Designing a minibinder against ribosome-binding factor A

The target is ribosome-binding factor A from Myxococcia, a bacterial protein that helps the small ribosomal subunit mature. The site spans helices, a β-sheet edge and nearby loops.

The target sequence, possibly a single domain: MPAQRPERVSRQILQEVSTMVECDLADPRLEPVTFTGARMSPDLRVAWIYYSRMPAAGSDGQNSDAEIEECERALARAAGLLKREVGKRLRLRYVPDLRFRYDDSLERADRIAKLLEDDE

The starting minibinder, 72 residues long: QPRPIHVIIRNNPERSREYLKRLPPEVRRALEAGAVIVEFNGVRYLNVDRRPGESKEEFRRRIAAAFERLAQ

The predicted pose of the binder on its target:
């Protein structure tokens, strides 16, 4: 039997992670987090989940490095729980590691391609 | 052919308003008018704002419904 397509699995993971973070987790440091995409490694062992932070009112729409780092730590603290729940909800035999990466595409006007252009 | 999806699920109206200002104007206007799915320049934006008084269960159902629309 062919394996599930990576794009379908990543979309399902994005849905479950987005739902859990926004509806189920009580950590207030995750409240400003929103997710901007997900990709599976080709072997389905890692799910890369991209996120952004909604800035505080009155902050001129800016996130400080410290605020982003706080979100990163909070996501890291939740990663084990999220992985277990993803595996249960999607009935995955082999549950991928969840890795979170801040998505700065809105700050840079271009998407992932601009990241590849940085100072090679 | 799947397109990139930006998921915008929001519990806080003030943060949401600030975040929408960073999106392309065409996208911002559509989301402010209440659109759940917007496609612009090859990117899909999924927008689910928690309503005043909405329970977590109602919110979760709307999130699931929005993702089902994207899968179609």
């Amino acid at each position: 039997m062919p394996a599930q397509r990576p794009e379908r699995v990543s979309r399902q993971i994005l849905q479950e992670v987005s739902t859990m973070v926004e509806c189920d987790l009580a950590d207030p440091r995750l409240e400003p987090v929103t997710f901007t995409g997900a990709r599976m490694s080709p072997d389905l062992r890692v799910a890369w989940i991209y996120y952004s932070r909604m800035p505080a009112a009155g902050s001129d729409g800016q996130n400080s490095d410290a605020e982003i780092e706080e979100c990163e730590r909070a996501l890291a603290r939740a990663a084990g729980l999220l992985k277990r729940e993803v595996g249960k909800r999607l009935r995955l035999r082999y549950v991928p590691d969840l890795r979170f990466r801040y998505d700065d595409s809105l700050e840079r006007a271009d998407r992932i391609a601009k990241l590849l252009e940085d100072d090679e | 052919q799947p397109r990139p999806i930006h998921v915008i699920i929001r519990n806080n109206p003030e943060r949401s308003r600030e975040y929408l200002k960073r999106l392309p104007p065409e996208v911002r206007r559509a989301l402010e008018a209440g659109a759940v799915i917007v496609e612009f320049n090859g990117v899909r934006y999924l927008n689910v704002d928690r309503r005043p008084g909405e329970s977590k269960e109602e919110f979760r159902r709307r999130i699931a419904a929005a993702f089902e629309r994207l899968a179609q």

The binder's first strand runs alongside target T34 to T36. Its first helix lies near target M54 and L106, and its third helix faces target Q15 to D24. Every structure and binding effect here is computed, not measured.

Each design mutates the running best, and the mutations are kept only if it comes out ahead. Mutated residues always belong to the binder, and their contact partners to the target.

1. I9L/R60Q/F67M. Strand residue I9 rests on target S18 and E22. In the third helix, R60 touches T19 and C23 and forms a salt bridge with D24, while F67 meets Q15. The design is predicted to weaken binding. The pose shifts, L9 keeps its partners, M67 adds L14, and Q60 retains only T19. Losing the charge pair is one likely cost.

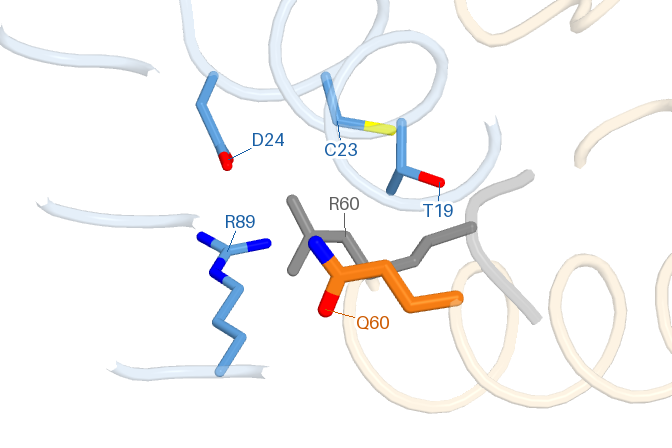
R60Q beside target T19, C23, D24 and R89, with the old side chain gray, the new one orange and the target blue. Throughout, dashed lines are the polar contacts of just the one model drawn; a bond that most other predictions lack is treated as absent in the text.

2. N11R/Y19W/R22G. Loop residue N11 hydrogen-bonds to target E22. In the first helix, Y19 lies across T34, S52, M54, P55 and L106, and R22 touches G61. Together the mutations are predicted to be harmless, but bring no gain and are dropped. The new arginine bonds to the target's L25 backbone, perhaps offsetting the smaller footprints of W19 and G22.

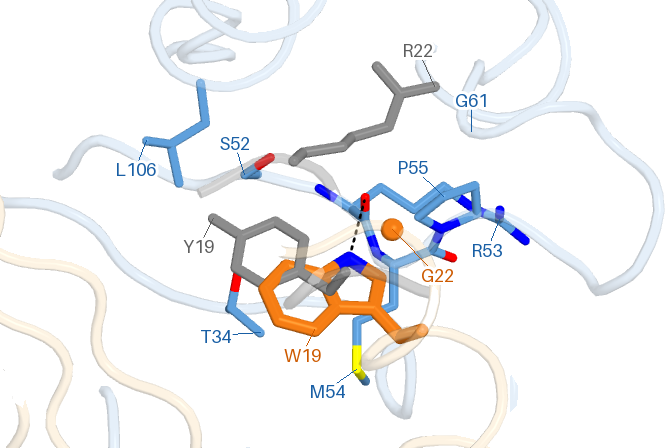
Y19W/R22G near target T34, M54, P55, G61 and L106.

3. P2E/R10Y/K56R. P2, in the opening loop, touches target E7, strand residue R10 lies against M54, and K56 in the third helix bonds to the C23 backbone. This design comes out ahead in the prediction and becomes the running best. E2 forms a salt bridge with target R11, Y10 hydrogen-bonds to T34, and R56 stays against C23. Binder I5 also gains a backbone bond with T36, so better strand pairing may share the credit.

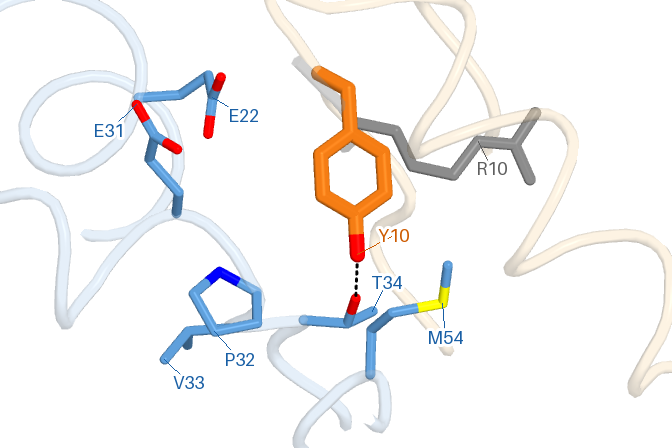
R10Y with target E22, E31, T34 and M54.

4. I8A/Y19F/F59L. Strand residue I8 grazes target T34, Y19 covers T34, M54 and L106, and F59 in the third helix rests on C23. The modelled interaction gets weaker. All three replacements keep those contacts, so the cause is unclear. The smaller side chains may support the binder's own fold less well.

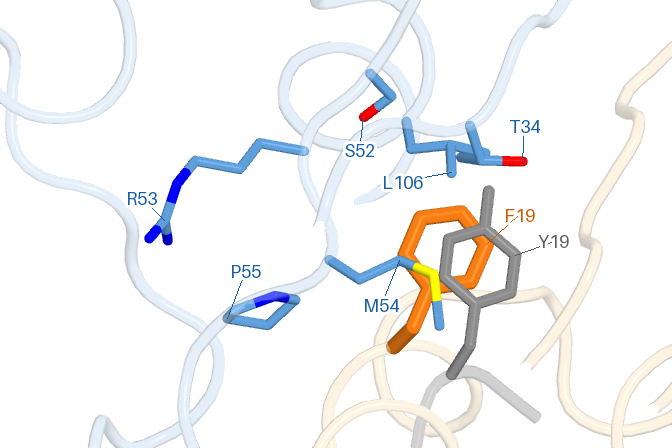
Y19F among target T34, M54, P55 and L106.

5. Y10F/Y19F/R60Q. Y10 bonds to target T34, Y19 sits among T34, M54 and L106, and R60 pairs with D24. The result is expected to be a weaker binder. F10 lacks the hydroxyl for its bond, F19 loses L106, and Q60 loses C23 and D24. The missing polar links are plausible causes.

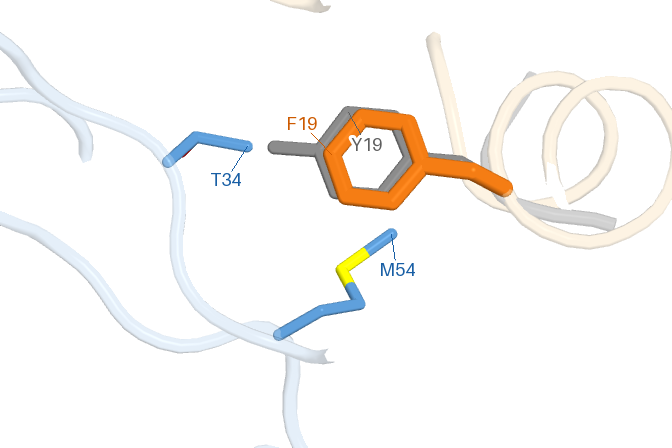
Y19F near target T34 and M54, with the old binder laid onto the new pose.

6. P4K/N11S/A71Q. All three sit in loops: P4 skims target T36, N11 bonds to E22, and A71 just reaches R11. The mutations are predicted to strengthen binding and are carried forward. K4 lies against T36, forms a salt bridge with D103 and hydrogen-bonds to S105. S11 still holds E22, and Q71 remains peripheral. The lysine's reach and charge offer an explanation, though it is not tested alone.

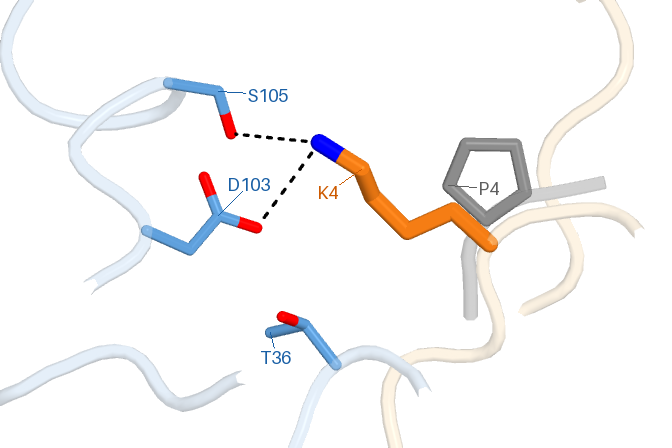
P4K with target T36, D103 and S105.

7. H6N/R56Y/I63L. Strand residue H6 contacts target T36 and L106, R56 bonds to the C23 backbone, and I63 in the third helix brushes T19 and C23. The design falls far behind in the prediction. L63 settles against T19, but N6 scarcely reaches the target and Y56 loses the hydrogen bond. Binder I5 and Y10 lose their bonds too, suggesting a loosened strand.

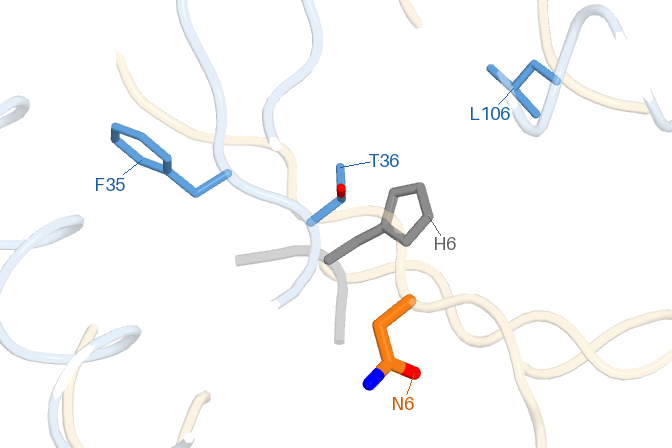
H6N beside target F35, T36 and L106.

8. L23Y/F67M. Loop residue L23 leans on target L106, and F67 on Q15. This pair is predicted to be very harmful. Both replacements keep their partners, so local contacts do not explain it. The cost may be indirect, as binder K4 loses D103 and S105, and I5 its bond with T36.

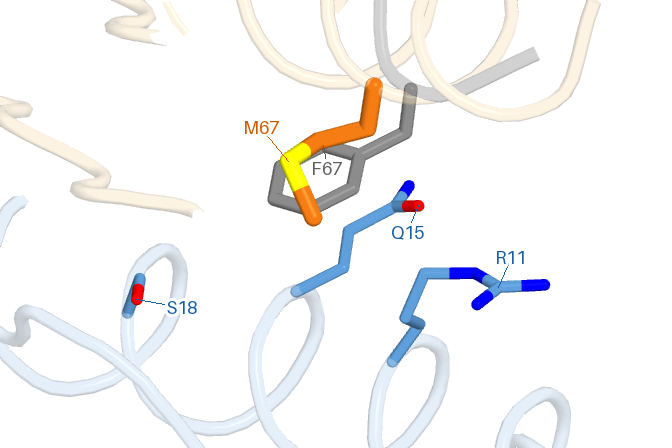
F67M near target R11, Q15 and S18.

9. K4P/Y10R/Q71A. Three positions return to their starting residues, where K4 holds target D103 and S105, Y10 bonds to T34, and Q71 grazes R11. Predicted binding weakens sharply. None of the restored residues keeps a consistent contact, which supports a role for the bonds made by K4 and Y10.

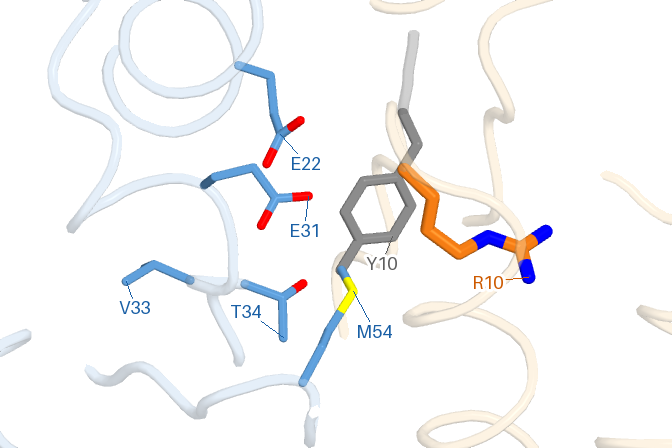
Y10R with target E22, E31, T34 and M54.

10. E2Y/I63H. E2 pairs with target R11, while I63 lies at the fringe of T19 and C23. The modelled interaction gets much weaker. H63 contacts S18 and C23, but Y2 finds no lasting partner, the binder shifts, and its K4 loses D103. Either the lost charge or crowding by histidine could be responsible.

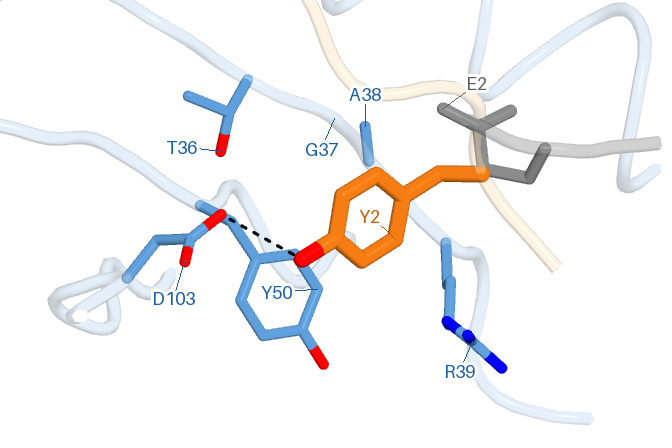
E2Y near target T36, R39, Y50 and D103, with the old binder laid onto the new pose.

11. I8V/R22E. I8 skims target T34. Binder R22 by now bonds to the backbones of R53 and G61 and lies against M54, P55 and L106. A far weaker binder is expected. V8 changes little, while the glutamate keeps only glancing contacts. It cannot donate arginine's hydrogen bonds and may be repelled by target E107 and D110.

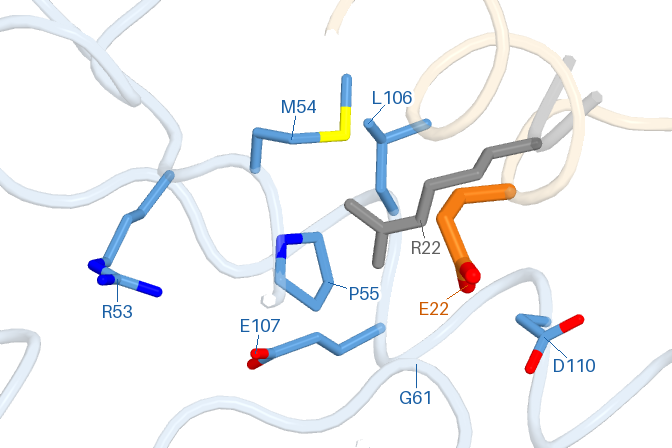
R22E among target R53, M54, G61, E107 and D110.

12. E2S/Q71F. Both positions face target R11, E2 through a salt bridge and Q71 only faintly. The design comes out far behind in the prediction. F71 rests against that arginine, but S2 disengages and binder Y10 loses its bond to T34. An aromatic contact seems a poor trade for the charge pair.

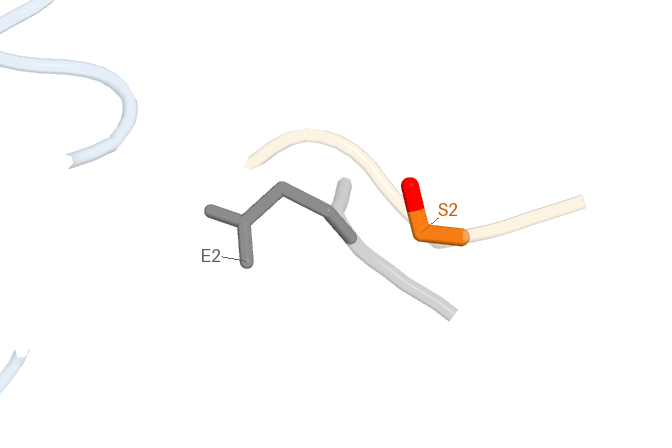
E2S, with the old binder laid onto the new pose and no target residue near enough to draw.

13. I5D/Y19R/Q71A. I5 touches target R11 and L14 and pairs with the T36 backbone. Y19 covers T34, M54 and L106, and Q71 brushes R11. These mutations are predicted to weaken binding greatly. The pose moves, D5 hardly meets the target, R19 keeps only M54, and A71 stays marginal. Charged groups probably suit these largely nonpolar patches poorly.

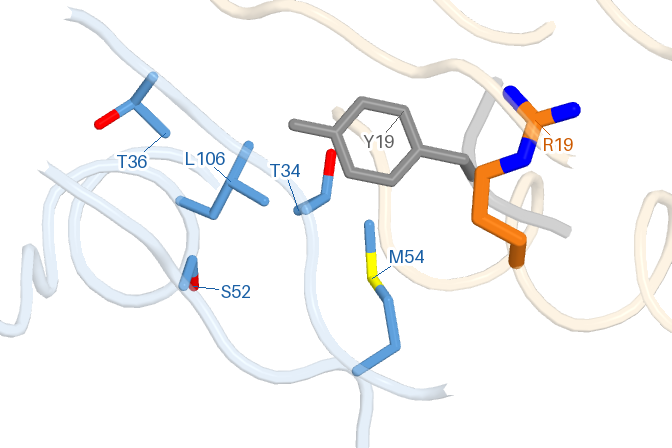
Y19R with target T34, M54 and L106.

14. I5K/I8Q/I9H. Along the first strand, I5 contacts target R11, L14 and T36, I8 grazes T34, and I9 meets S18 and E22. The combination is predicted to be severely harmful. The binder cannot be placed reliably, so no new contacts can be read. Isoleucine favors β-strands, and removing three may undermine both fold and interface.

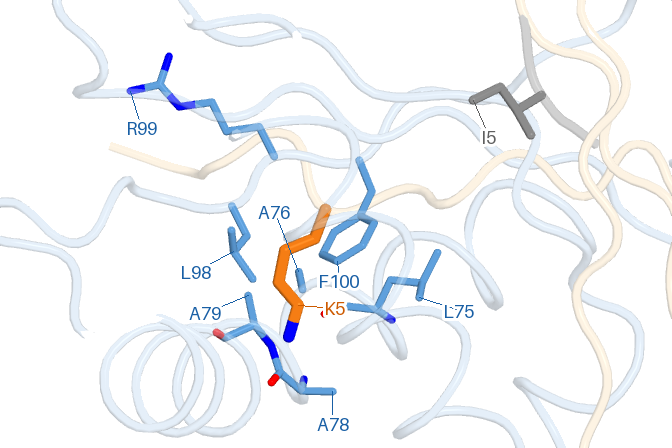
I5K, with the variant laid onto the earlier design's pose, near target L75, A79, L98 and F100.

15. R22Y/L23M/R60Y. R22 bonds to the target's R53 and G61 backbones, L23 touches L106, and R60 pairs with D24. Modelled binding drops steeply. Y22 touches P55 and G61 without those bonds, M23 keeps L106, and Y60 offers D24 a hydrogen bond in place of a salt bridge. Tyrosine appears unable to replace arginine's charge and multiple donors.

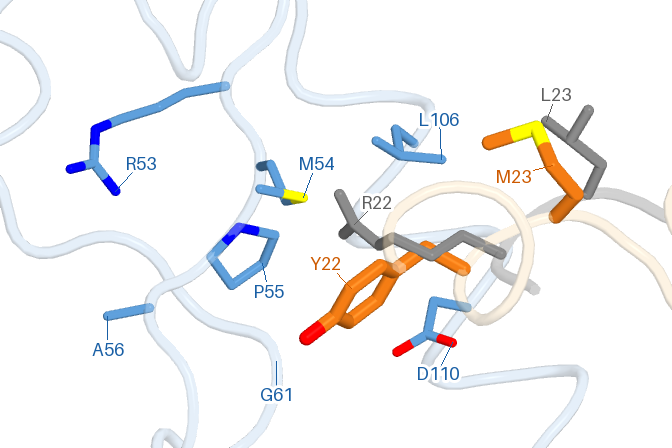
R22Y/L23M near target R53, P55, G61 and L106.

16. E18A/N47R. E18 in the first helix rests on target M54, while N47 in the third strand has no regular partner. The pair is predicted to be helpful and joins the running best. A18 only brushes M54 and R47 makes no stable contact, so the contacts do not explain the gain. A more positive binder might suit the site's many acidic residues.

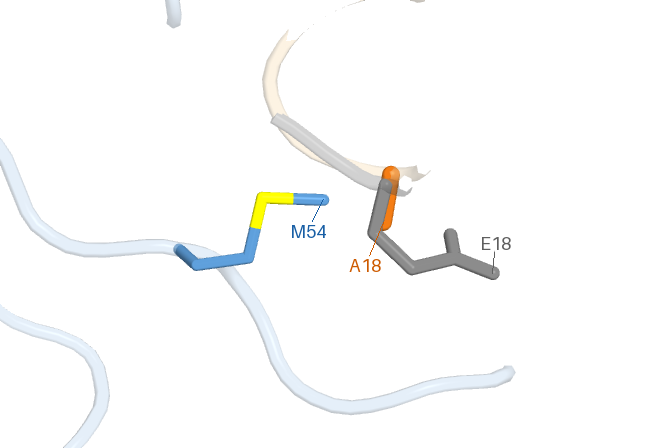
E18A beside target M54.

17. F59R/R60I. F59 touches target C23, and R60 contacts T19 and C23 while pairing with D24. This design is expected to bind much more weakly. R59 gains a salt bridge with target E22, but I60 loses the one with D24, and binder V7 and I9 come away from S18. The position of the positive charge seems to matter.

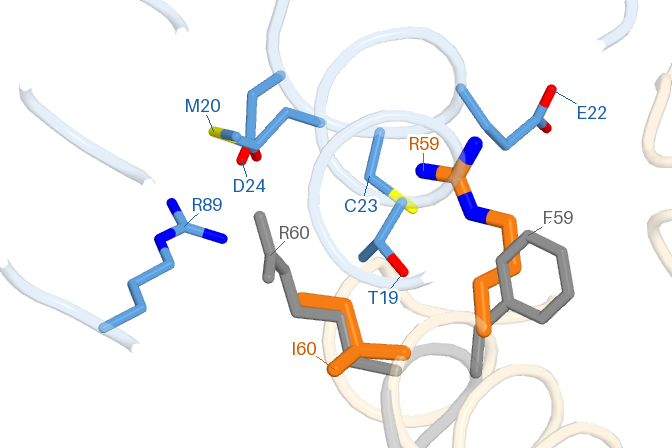
F59R/R60I with target T19, E22, C23, D24 and R89.

Design 16 is the best overall, far ahead of the start in the prediction and with a confidently modelled interface. It carries P2E/P4K/R10Y/N11S/E18A/N47R/K56R/A71Q.

Its sequence: QERKIHVIIYSNPERSRAYLKRLPPEVRRALEAGAVIVEFNGVRYLRVDRRPGESREEFRRRIAAAFERLQQ

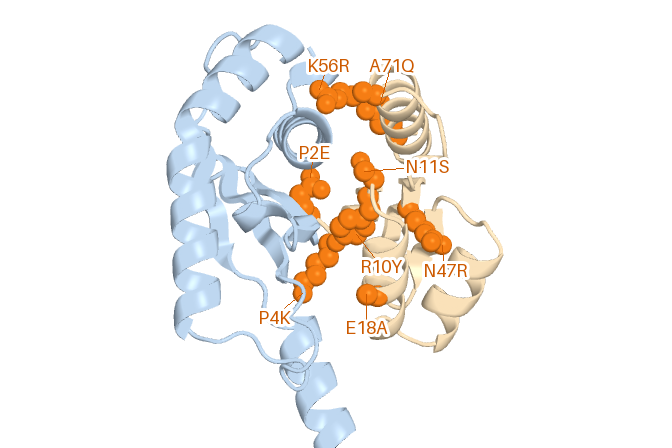
The final complex, with the target pale blue, the binder pale orange and side chains that differ from the start as orange spheres.

What does this target want? Since mutations always come in groups here, single-position preferences are inferences. The predictions favor a binder strand that pairs with the backbone of target F35 and T36, with nonpolar I5, V7 and I9 against the helix bearing target L14 and S18. Alongside them, binder H6 covers target T36 and L106, Y10 offers a hydroxyl to target T34, and S11 bonds to target E22.

Around that strand, they favor complementary charges: binder E2 with target R11, and binder K4, R15, R22 and R60 with target D103, E31, D110 and D24 respectively. Aromatic binder residues complete the interface, with Y19 on target T34 and L106, F59 on C23 and F67 on Q15.

Designs tend to fall behind in the prediction when they make the strand's isoleucines polar, remove the Y10 hydroxyl, or give up the charges at binder positions 2, 4 and 60. Binder R22 looks dispensable in the starting design, but appears worth keeping once it bonds to the target's backbone.